The starting design was an 82-residue helical minibinder set against the extradiol ring-cleavage dioxygenase LigAB LigA subunit domain-containing protein from Pseudomonadota. It met a largely helical face of the target, mainly through its first and fourth helices. All structures and binding effects described here came from computation rather than measurement.

Target sequence: MSINTIERVLWDIHHDPHLADLFRQTPDVLLERYGLEPAEKDLVKTLDVLAIANRGASQMLLFNAWLAIKGPGGIPEYLGQMAGA

Starting binder sequence: MDEFEEELEELQELFFSKDDKEPRKIFRRFFRYIKRRRRGEGDDDDDDEELKEILKEMKDHMSKDEFEDFKTFAKKLLKIVD

Here is the predicted structure of the unmutated complex.
Amino acid sequence: MSINTIERVLWDIHHDPHLADLFRQTPDVLLERYGLEPAEKDLVKTLDVLAIANRGASQMLLFNAWLAIKGPGGIPEYLGQMAGA
Amino acid sequence: MDEFEEELEELQELFFSKDDKEPRKIFRRFFRYIKRRRRGEGDDDDDDEELKEILKEMKDHMSKDEFEDFKTFAKKLLKIVD
Repeated sequence: MSINTIERVLWDIHHDPHLADLFRQTPDVLLERYGLEPAEKDLVKTLDVLAIANRGASQMLLFNAWLAIKGPGGIPEYLGQMAGA
Repeated sequence: MDEFEEELEELQELFFSKDDKEPRKIFRRFFRYIKRRRRGEGDDDDDDEELKEILKEMKDHMSKDEFEDFKTFAKKLLKIVD
């Protein structure tokens, strides 16, 4: 039931470009500030968006955070991950 | 259909279940709006009014938090096509 913490991280990232920069450069420094379980931390660090979505995260929030981190050139990768089997 | 249009259709399927008939209908209206903006068609004043109507209509079909996410998504997409 800890998807709320993952969503809080994603929400913060897409609303604050400084946090997006921090995530890209040193994600452990950012994620340490949240009460994430080790498995949750790994999902966020690797941006395993399909696994995060399967845990119940908001789809638009995931996409907005992905864009904040990767930019619009990352849209094909996002769609490929979300289509994954 | 070009790659961008395919991407928008895939996003619709990710964002809305098939049971969400009204949000999907409104998103398709937003999809047409985005395609018009991308082609440079229309008048800026008419486009601003169309976007306001789309947002007003979508607001009634999602939670406050979901609607804030939709507004952000719409702004990001507009920056890409404008």

From helix 1, the binder's Glu7, Glu10, Leu11, Leu14 and Phe15 lay along a mostly nonpolar stretch of the target that included Met60, Phe63, Ile75, Leu79 and Met82. Phe16, in the following loop, also reached Met60. From helix 4, Asp69, Phe70, Thr72, Phe73, Lys76 and Ile80 covered the target's His14, Met60, Leu61, Phe63, Asn64, Leu67 and Pro72.

Trial 1, p.Phe30Leu, left predicted affinity about the same. This helix 2 position made no lasting contact with the target as either phenylalanine or leucine, so the smaller side chain had little to disturb at the interface. The starting design remained the current lead.

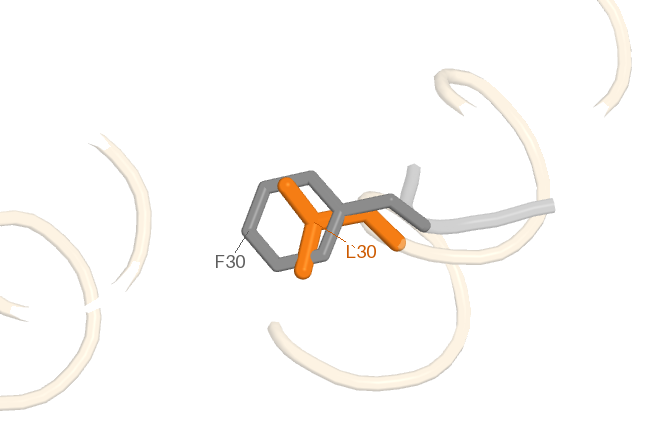
The p.Phe30Leu change, with no target residue near enough to draw; close-ups show the old side chain in gray, the new one in orange and target residues in blue. Each close-up shows one of several predicted models, with close polar atoms joined by dashes; the description keeps to bonds found in a majority of the models.

In trial 2, p.Glu10Leu lowered predicted affinity and was dropped. Leucine rested against the target's Leu79 just as glutamate had, while on helix 4 the binder's Asp69 lost touch with the target's Leu61. Pairing two leucines might look attractive, but it added no new partner, and the local contacts did not explain the decline.

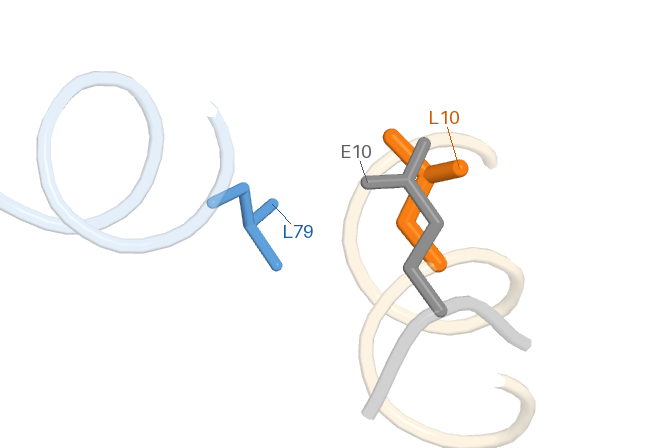
The p.Glu10Leu change beside the target's Leu79.

Trial 3 combined p.Glu3Met/p.Leu11Tyr, and predicted affinity fell sharply. The variant could not be placed on the target with confidence, so it was discarded. Glu3 had only grazed the target's Pro76, whereas Leu11 had nestled against Phe63 and Leu79. A larger, hydroxyl-bearing ring may have fitted that nonpolar site poorly, though neither change was tested alone.

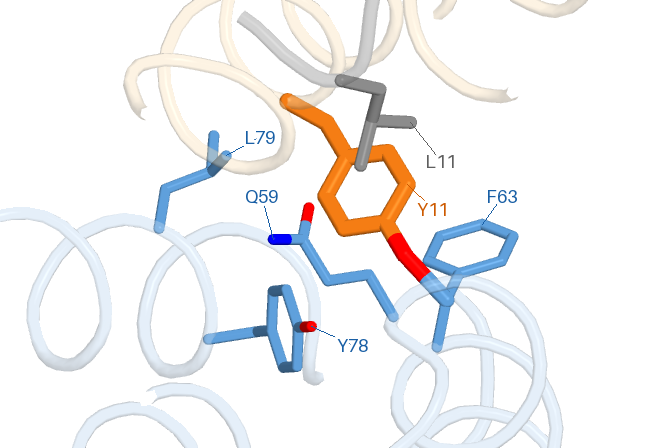
The p.Leu11Tyr change among the target's Gln59, Phe63, Tyr78 and Leu79.

With p.Asp69Asn in trial 4, predicted affinity rose. Asparagine kept the aspartate's contact with the target's Leu61 and its backbone hydrogen bond with Asn64, and it added a hydrogen bond to Ser58. The amide is about the size of the carboxylate but can donate hydrogen bonds and carries no charge, which probably suited a site bordered by both serine and leucine. This variant became the current lead.

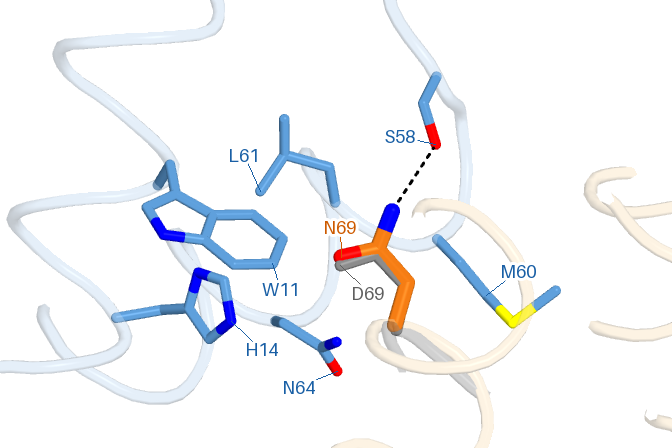
The p.Asp69Asn change with the target's Ser58, Met60, Leu61 and Asn64 among its neighbors.

The predicted effect of p.Glu10Arg/p.Phe15Leu in trial 5 was negative, and the pair was not kept. Arg10 stayed against the target's Leu79 and formed a hydrogen bond to its backbone. Leu15, however, reached only Gln59, where the phenyl ring had also covered Met60 and Phe63. Elsewhere, the binder's Leu14 gained a backbone hydrogen bond with Gln59, and its Phe27 and Phe73 met Met60, but Asn69 lost its bond to Ser58. The new contacts evidently did not compensate, and the loss could not be assigned to either change.

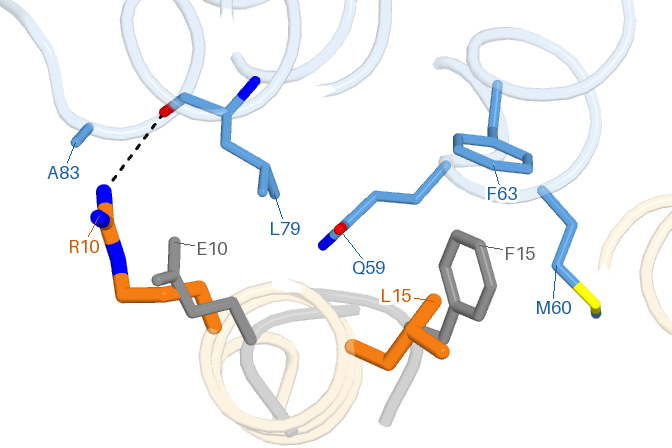
The p.Glu10Arg/p.Phe15Leu changes near the target's Gln59, Met60, Phe63 and Leu79.

Trial 6 tested p.Glu10Arg alone, and predicted affinity dropped steeply. Arginine still lay against the target's Leu79, this time without the hydrogen bond. The binder's Phe27 and Phe73 again reached Met60, but Phe15 parted from Phe63, and Asn69 lost both Ser58 and Leu61. These distant effects suggested a shift in how this design sat, more than a local clash. They also meant that Leu15 was not needed to account for the previous result. Glu10 stayed.

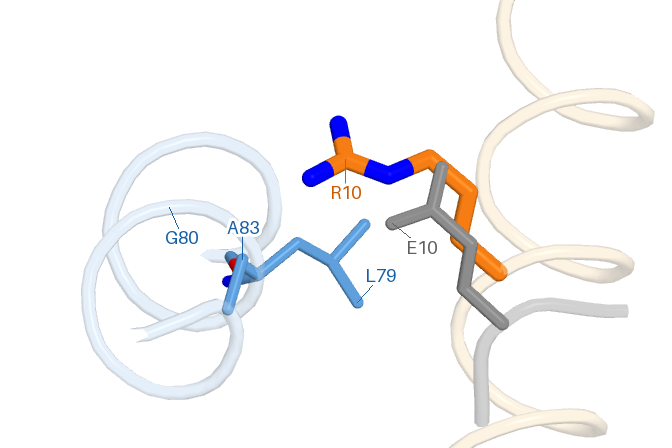
The p.Glu10Arg change next to the target's Leu79, Gly80 and Ala83.

For p.Leu14Trp/p.Ile80His, in trial 7, the predicted effect was strongly negative. No reliable binding arrangement emerged, and the current lead stood. Leu14 had leaned on the target's Met82 from helix 1, and Ile80 on its Pro72 from helix 4. Replacing one with a much bulkier ring and the other with a polar one could have spoiled either nonpolar contact, or both.

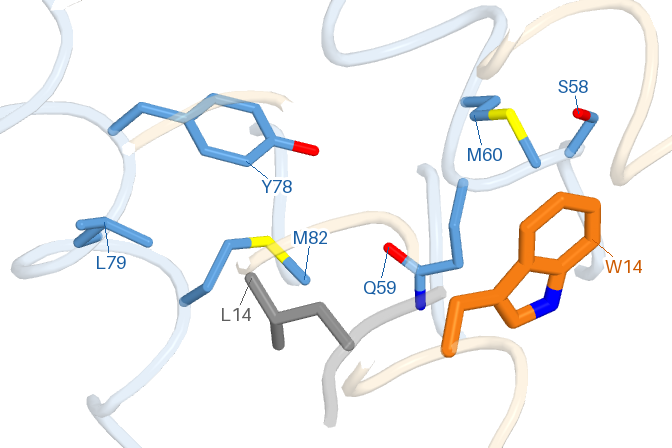
The p.Leu14Trp change, laid onto the earlier design's pose, near the target's Gln59, Tyr78, Leu79 and Met82.

Trial 8 introduced p.Glu7Gln/p.Leu77Ile, which raised predicted affinity. Gln7 touched the target's Ile75 and Leu79 as glutamate had, and position 77 on helix 4 had no persistent target contact before or after. Removing a charge beside two hydrophobic residues may have helped, as may a subtle adjustment within the binder, but the contacts did not distinguish these possibilities. Both changes joined Asn69 in the current lead.

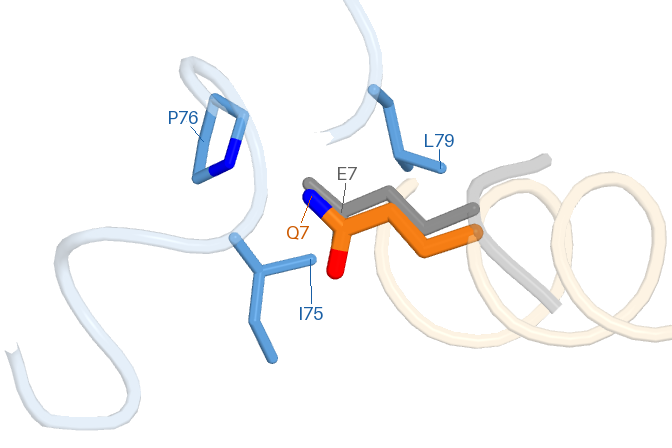
The p.Glu7Gln change facing the target's Ile75, Pro76 and Leu79.

Predicted affinity hardly moved with p.Glu10Asp/p.Asp65Leu in trial 9. The shorter acid at position 10 still reached the target's Leu79. On helix 4, Asp65 had only brushed the target's Trp11, and leucine found no regular partner there. The pair offered no apparent advantage and was left behind.

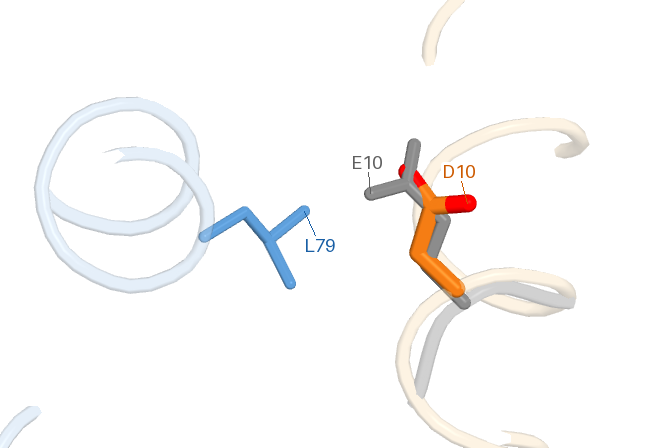
The p.Glu10Asp change alongside the target's Leu79.

In trial 10, p.Leu14Glu had a large negative predicted effect and was rejected. Where leucine had sat against the target's Met82, glutamate left the binder without a credible pose. As a lone change, it showed that position 14 mattered in its own right. The likely reason was the cost of replacing a hydrophobic contact with a carboxylate, which prefers to stay in water.

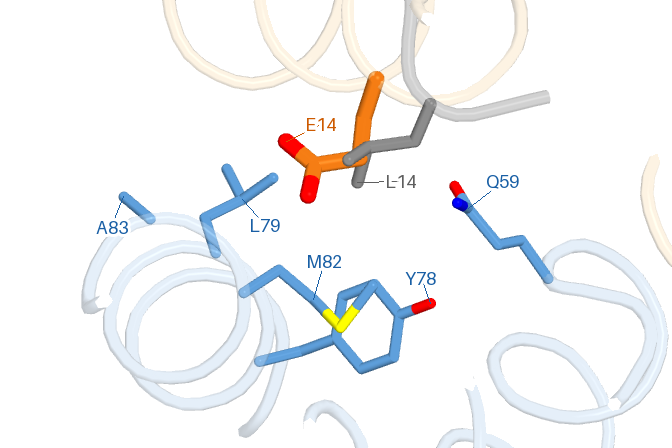
The p.Leu14Glu change amid the target's Gln59, Tyr78, Leu79, Met82 and Ala83.

Trial 11, p.Leu11Val/p.Leu14Ser, sent predicted affinity far down. Val11 preserved the contacts with the target's Phe63 and Leu79, but Ser14 lost Met82 and only skimmed Gln59 and Tyr78. A new contact between the binder's Asn69 and the target's Met60 did not make up the difference. The result fitted a need for a medium-sized hydrophobic side chain at position 14, although valine may have contributed. Both leucines were retained.

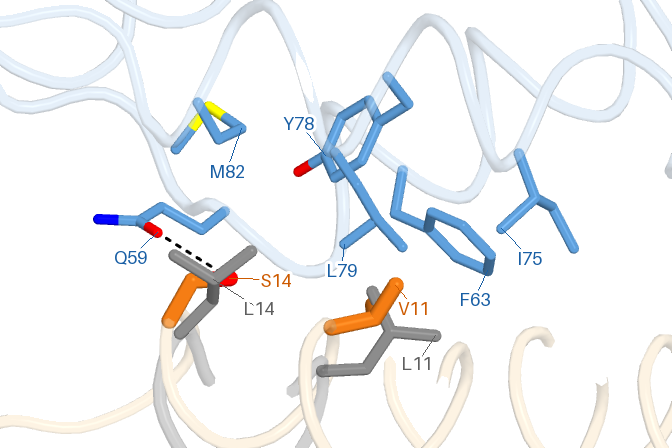
The p.Leu11Val/p.Leu14Ser changes opposite the target's Gln59, Phe63, Tyr78, Leu79 and Met82.

Trial 12 paired p.Phe15Met/p.Thr72Ala, and predicted affinity fell. Methionine kept the ring's partners, the target's Gln59, Met60 and Phe63, while alanine drew back from His14 and Asn64, which threonine had pressed against. The binder's Leu14 gained a backbone hydrogen bond with Gln59, Phe27 reached Met60, and Lys76 reached His14. Meanwhile, its Met62 lost Met60 and its Glu66 lost a hydrogen bond to Ser58. A flexible methionine may have filled the site less well than a flat ring, but the two changes were not separated, and neither was kept.

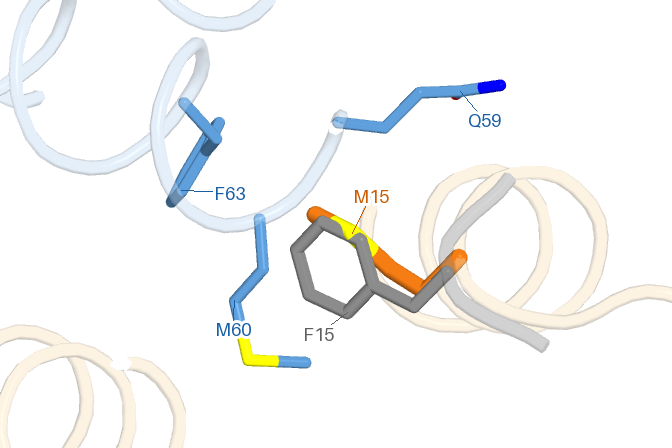
The p.Phe15Met change against the target's Gln59, Met60 and Phe63.

The predicted effect of p.Met62Leu in trial 13 was neutral. This binder loop residue had rested on the target's Met60, and leucine made only glancing contact, while the binder's Asn69 picked up Met60. With other side chains already surrounding that methionine, the loop's contribution seemed dispensable. The current lead was unchanged.

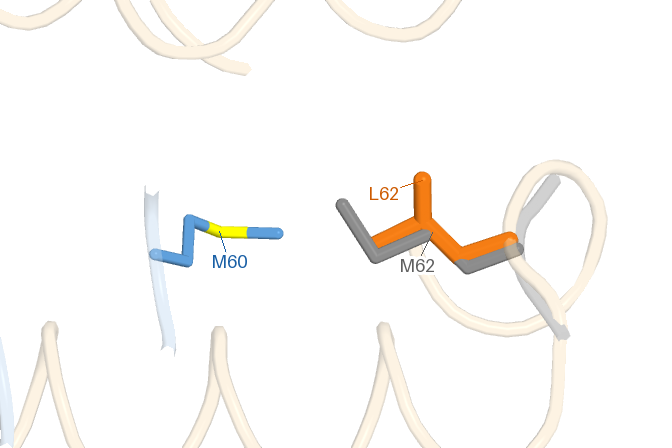
The p.Met62Leu change near the target's Met60.

In trial 14, p.Thr72Gly increased predicted affinity. Glycine itself scarcely met the target's His14 and Asn64, threonine's former partners. However, the binder's Asn69 and Phe73 gained contact with Met60, and Leu14 formed a backbone hydrogen bond with Gln59. These gains came at the expense of the contact from Met62 to Met60 and the bond from Glu66 to Ser58.

Glycine usually destabilizes a helix, but removing the side chain may have let helix 4 settle more favorably against the target. Alanine had loosened the same local contacts in trial 12, though the accompanying Met15 left it unclear whether a small residue was enough. Gly72 was carried into the current lead.

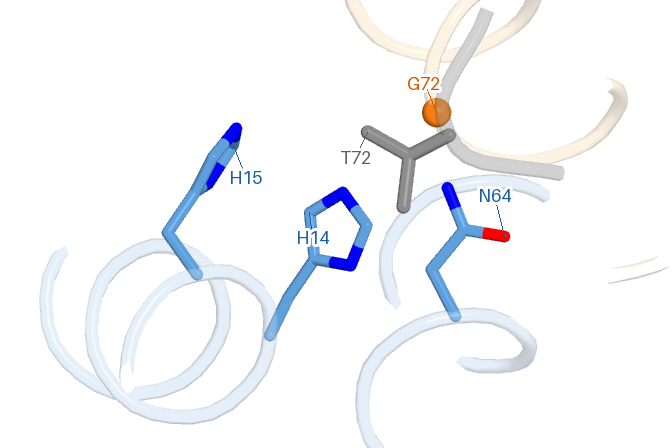
The p.Thr72Gly change across from the target's His14, His15 and Asn64.

Trial 15 made the change p.Lys21Arg, with no appreciable shift in predicted affinity. It exchanged one positive side chain for another on helix 2, and neither engaged the target consistently. Lysine was kept.

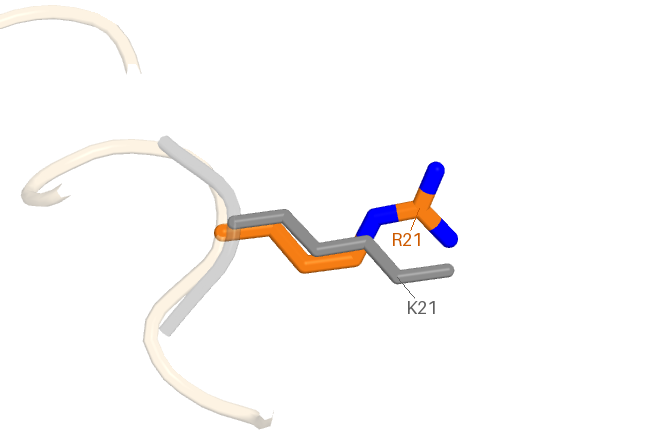
The p.Lys21Arg change, with no target residue within drawing range.

Trial 16 repeated p.Met62Leu on the lead containing Gly72, and predicted affinity again held level. Methionine by now only grazed the target's Met60, and leucine made no sustained contact at all. There was little left to lose at this position, and the change was not adopted.

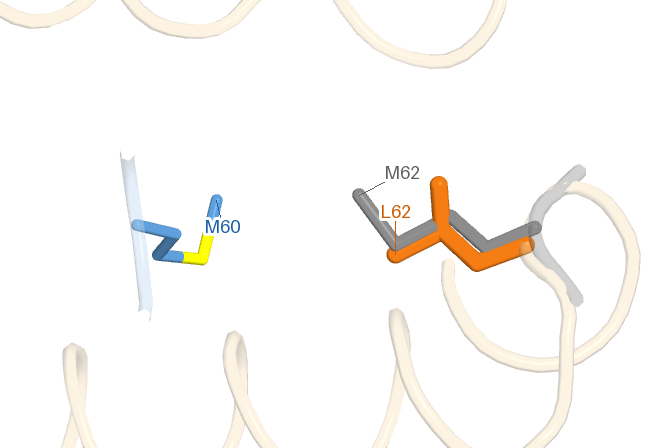
The p.Met62Leu change with the target's Met60 nearby.

In trial 17, p.Glu10Arg left predicted affinity essentially unchanged, so glutamate remained. Both side chains lay against the target's Leu79, and the distant losses of trial 6 did not recur. Gln7, Gly72 and Ile77 had entered the design since then, so the earlier penalty apparently depended on the surrounding sequence, though the contacts did not reveal how.

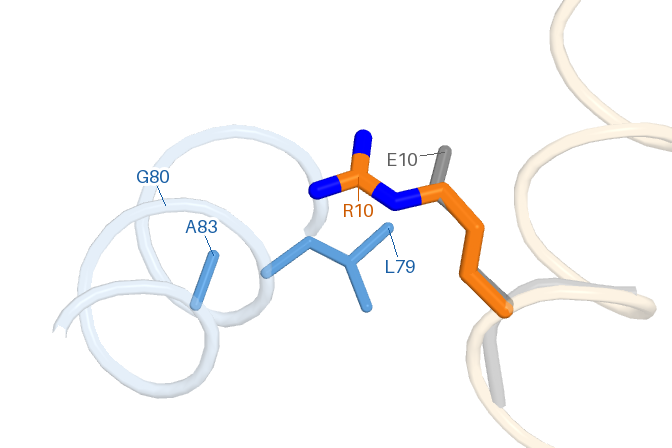
The p.Glu10Arg change by the target's Leu79, Gly80 and Ala83.

The best design overall was the lead from trial 14, carrying p.Glu7Gln/p.Asp69Asn/p.Thr72Gly/p.Leu77Ile. Its predicted affinity was far higher than that of the starting design, and its interface was modelled with confidence.

Final binder sequence: MDEFEEQLEELQELFFSKDDKEPRKIFRRFFRYIKRRRRGEGDDDDDDEELKEILKEMKDHMSKDEFENFKGFAKKILKIVD

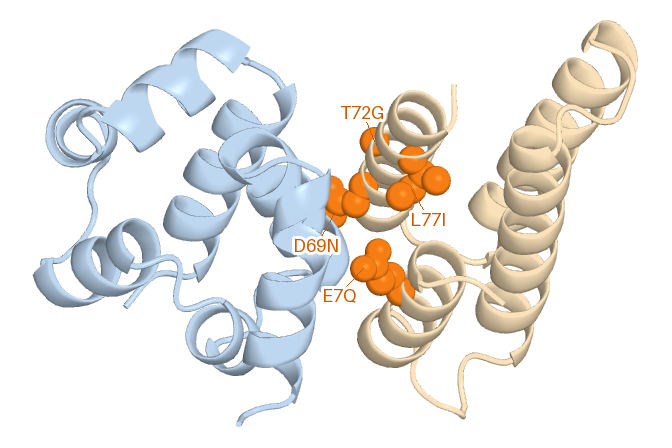
The whole final complex, with the target in pale blue, the binder in pale orange and the side chains that differ from the start as orange spheres.

On this target, the predictions favored a nonpolar core built from the binder's Leu11 against Phe63, Tyr78 and Leu79, Leu14 against Met82, and Phe15 across Gln59, Met60 and Phe63. The evidence was firmest for Leu14, where an acid alone was very costly. Variants with tyrosine or valine at 11, tryptophan or serine at 14, leucine or methionine at 15, or histidine at 80 all fared worse, though each carried a second change. The binder's Phe16, Phe70 and Phe73 completed the cover over Met60, while Glu68 met Trp11 and Lys76 hydrogen-bonded to His14; none of these was varied.

Around that core, the predictions favored a neutral amide at position 69 to bond with the target's Ser58, and glycine at 72 opposite His14 and Asn64. Gln7 and Ile77 were favored as a pair. Position 10 was best left acidic, since leucine lowered predicted affinity and arginine was at best neutral. The substitutions tried at 21, 30 and 62 made little difference. The clearest things to avoid were charge at position 14 and, less certainly, large changes in size or polarity at the other core positions.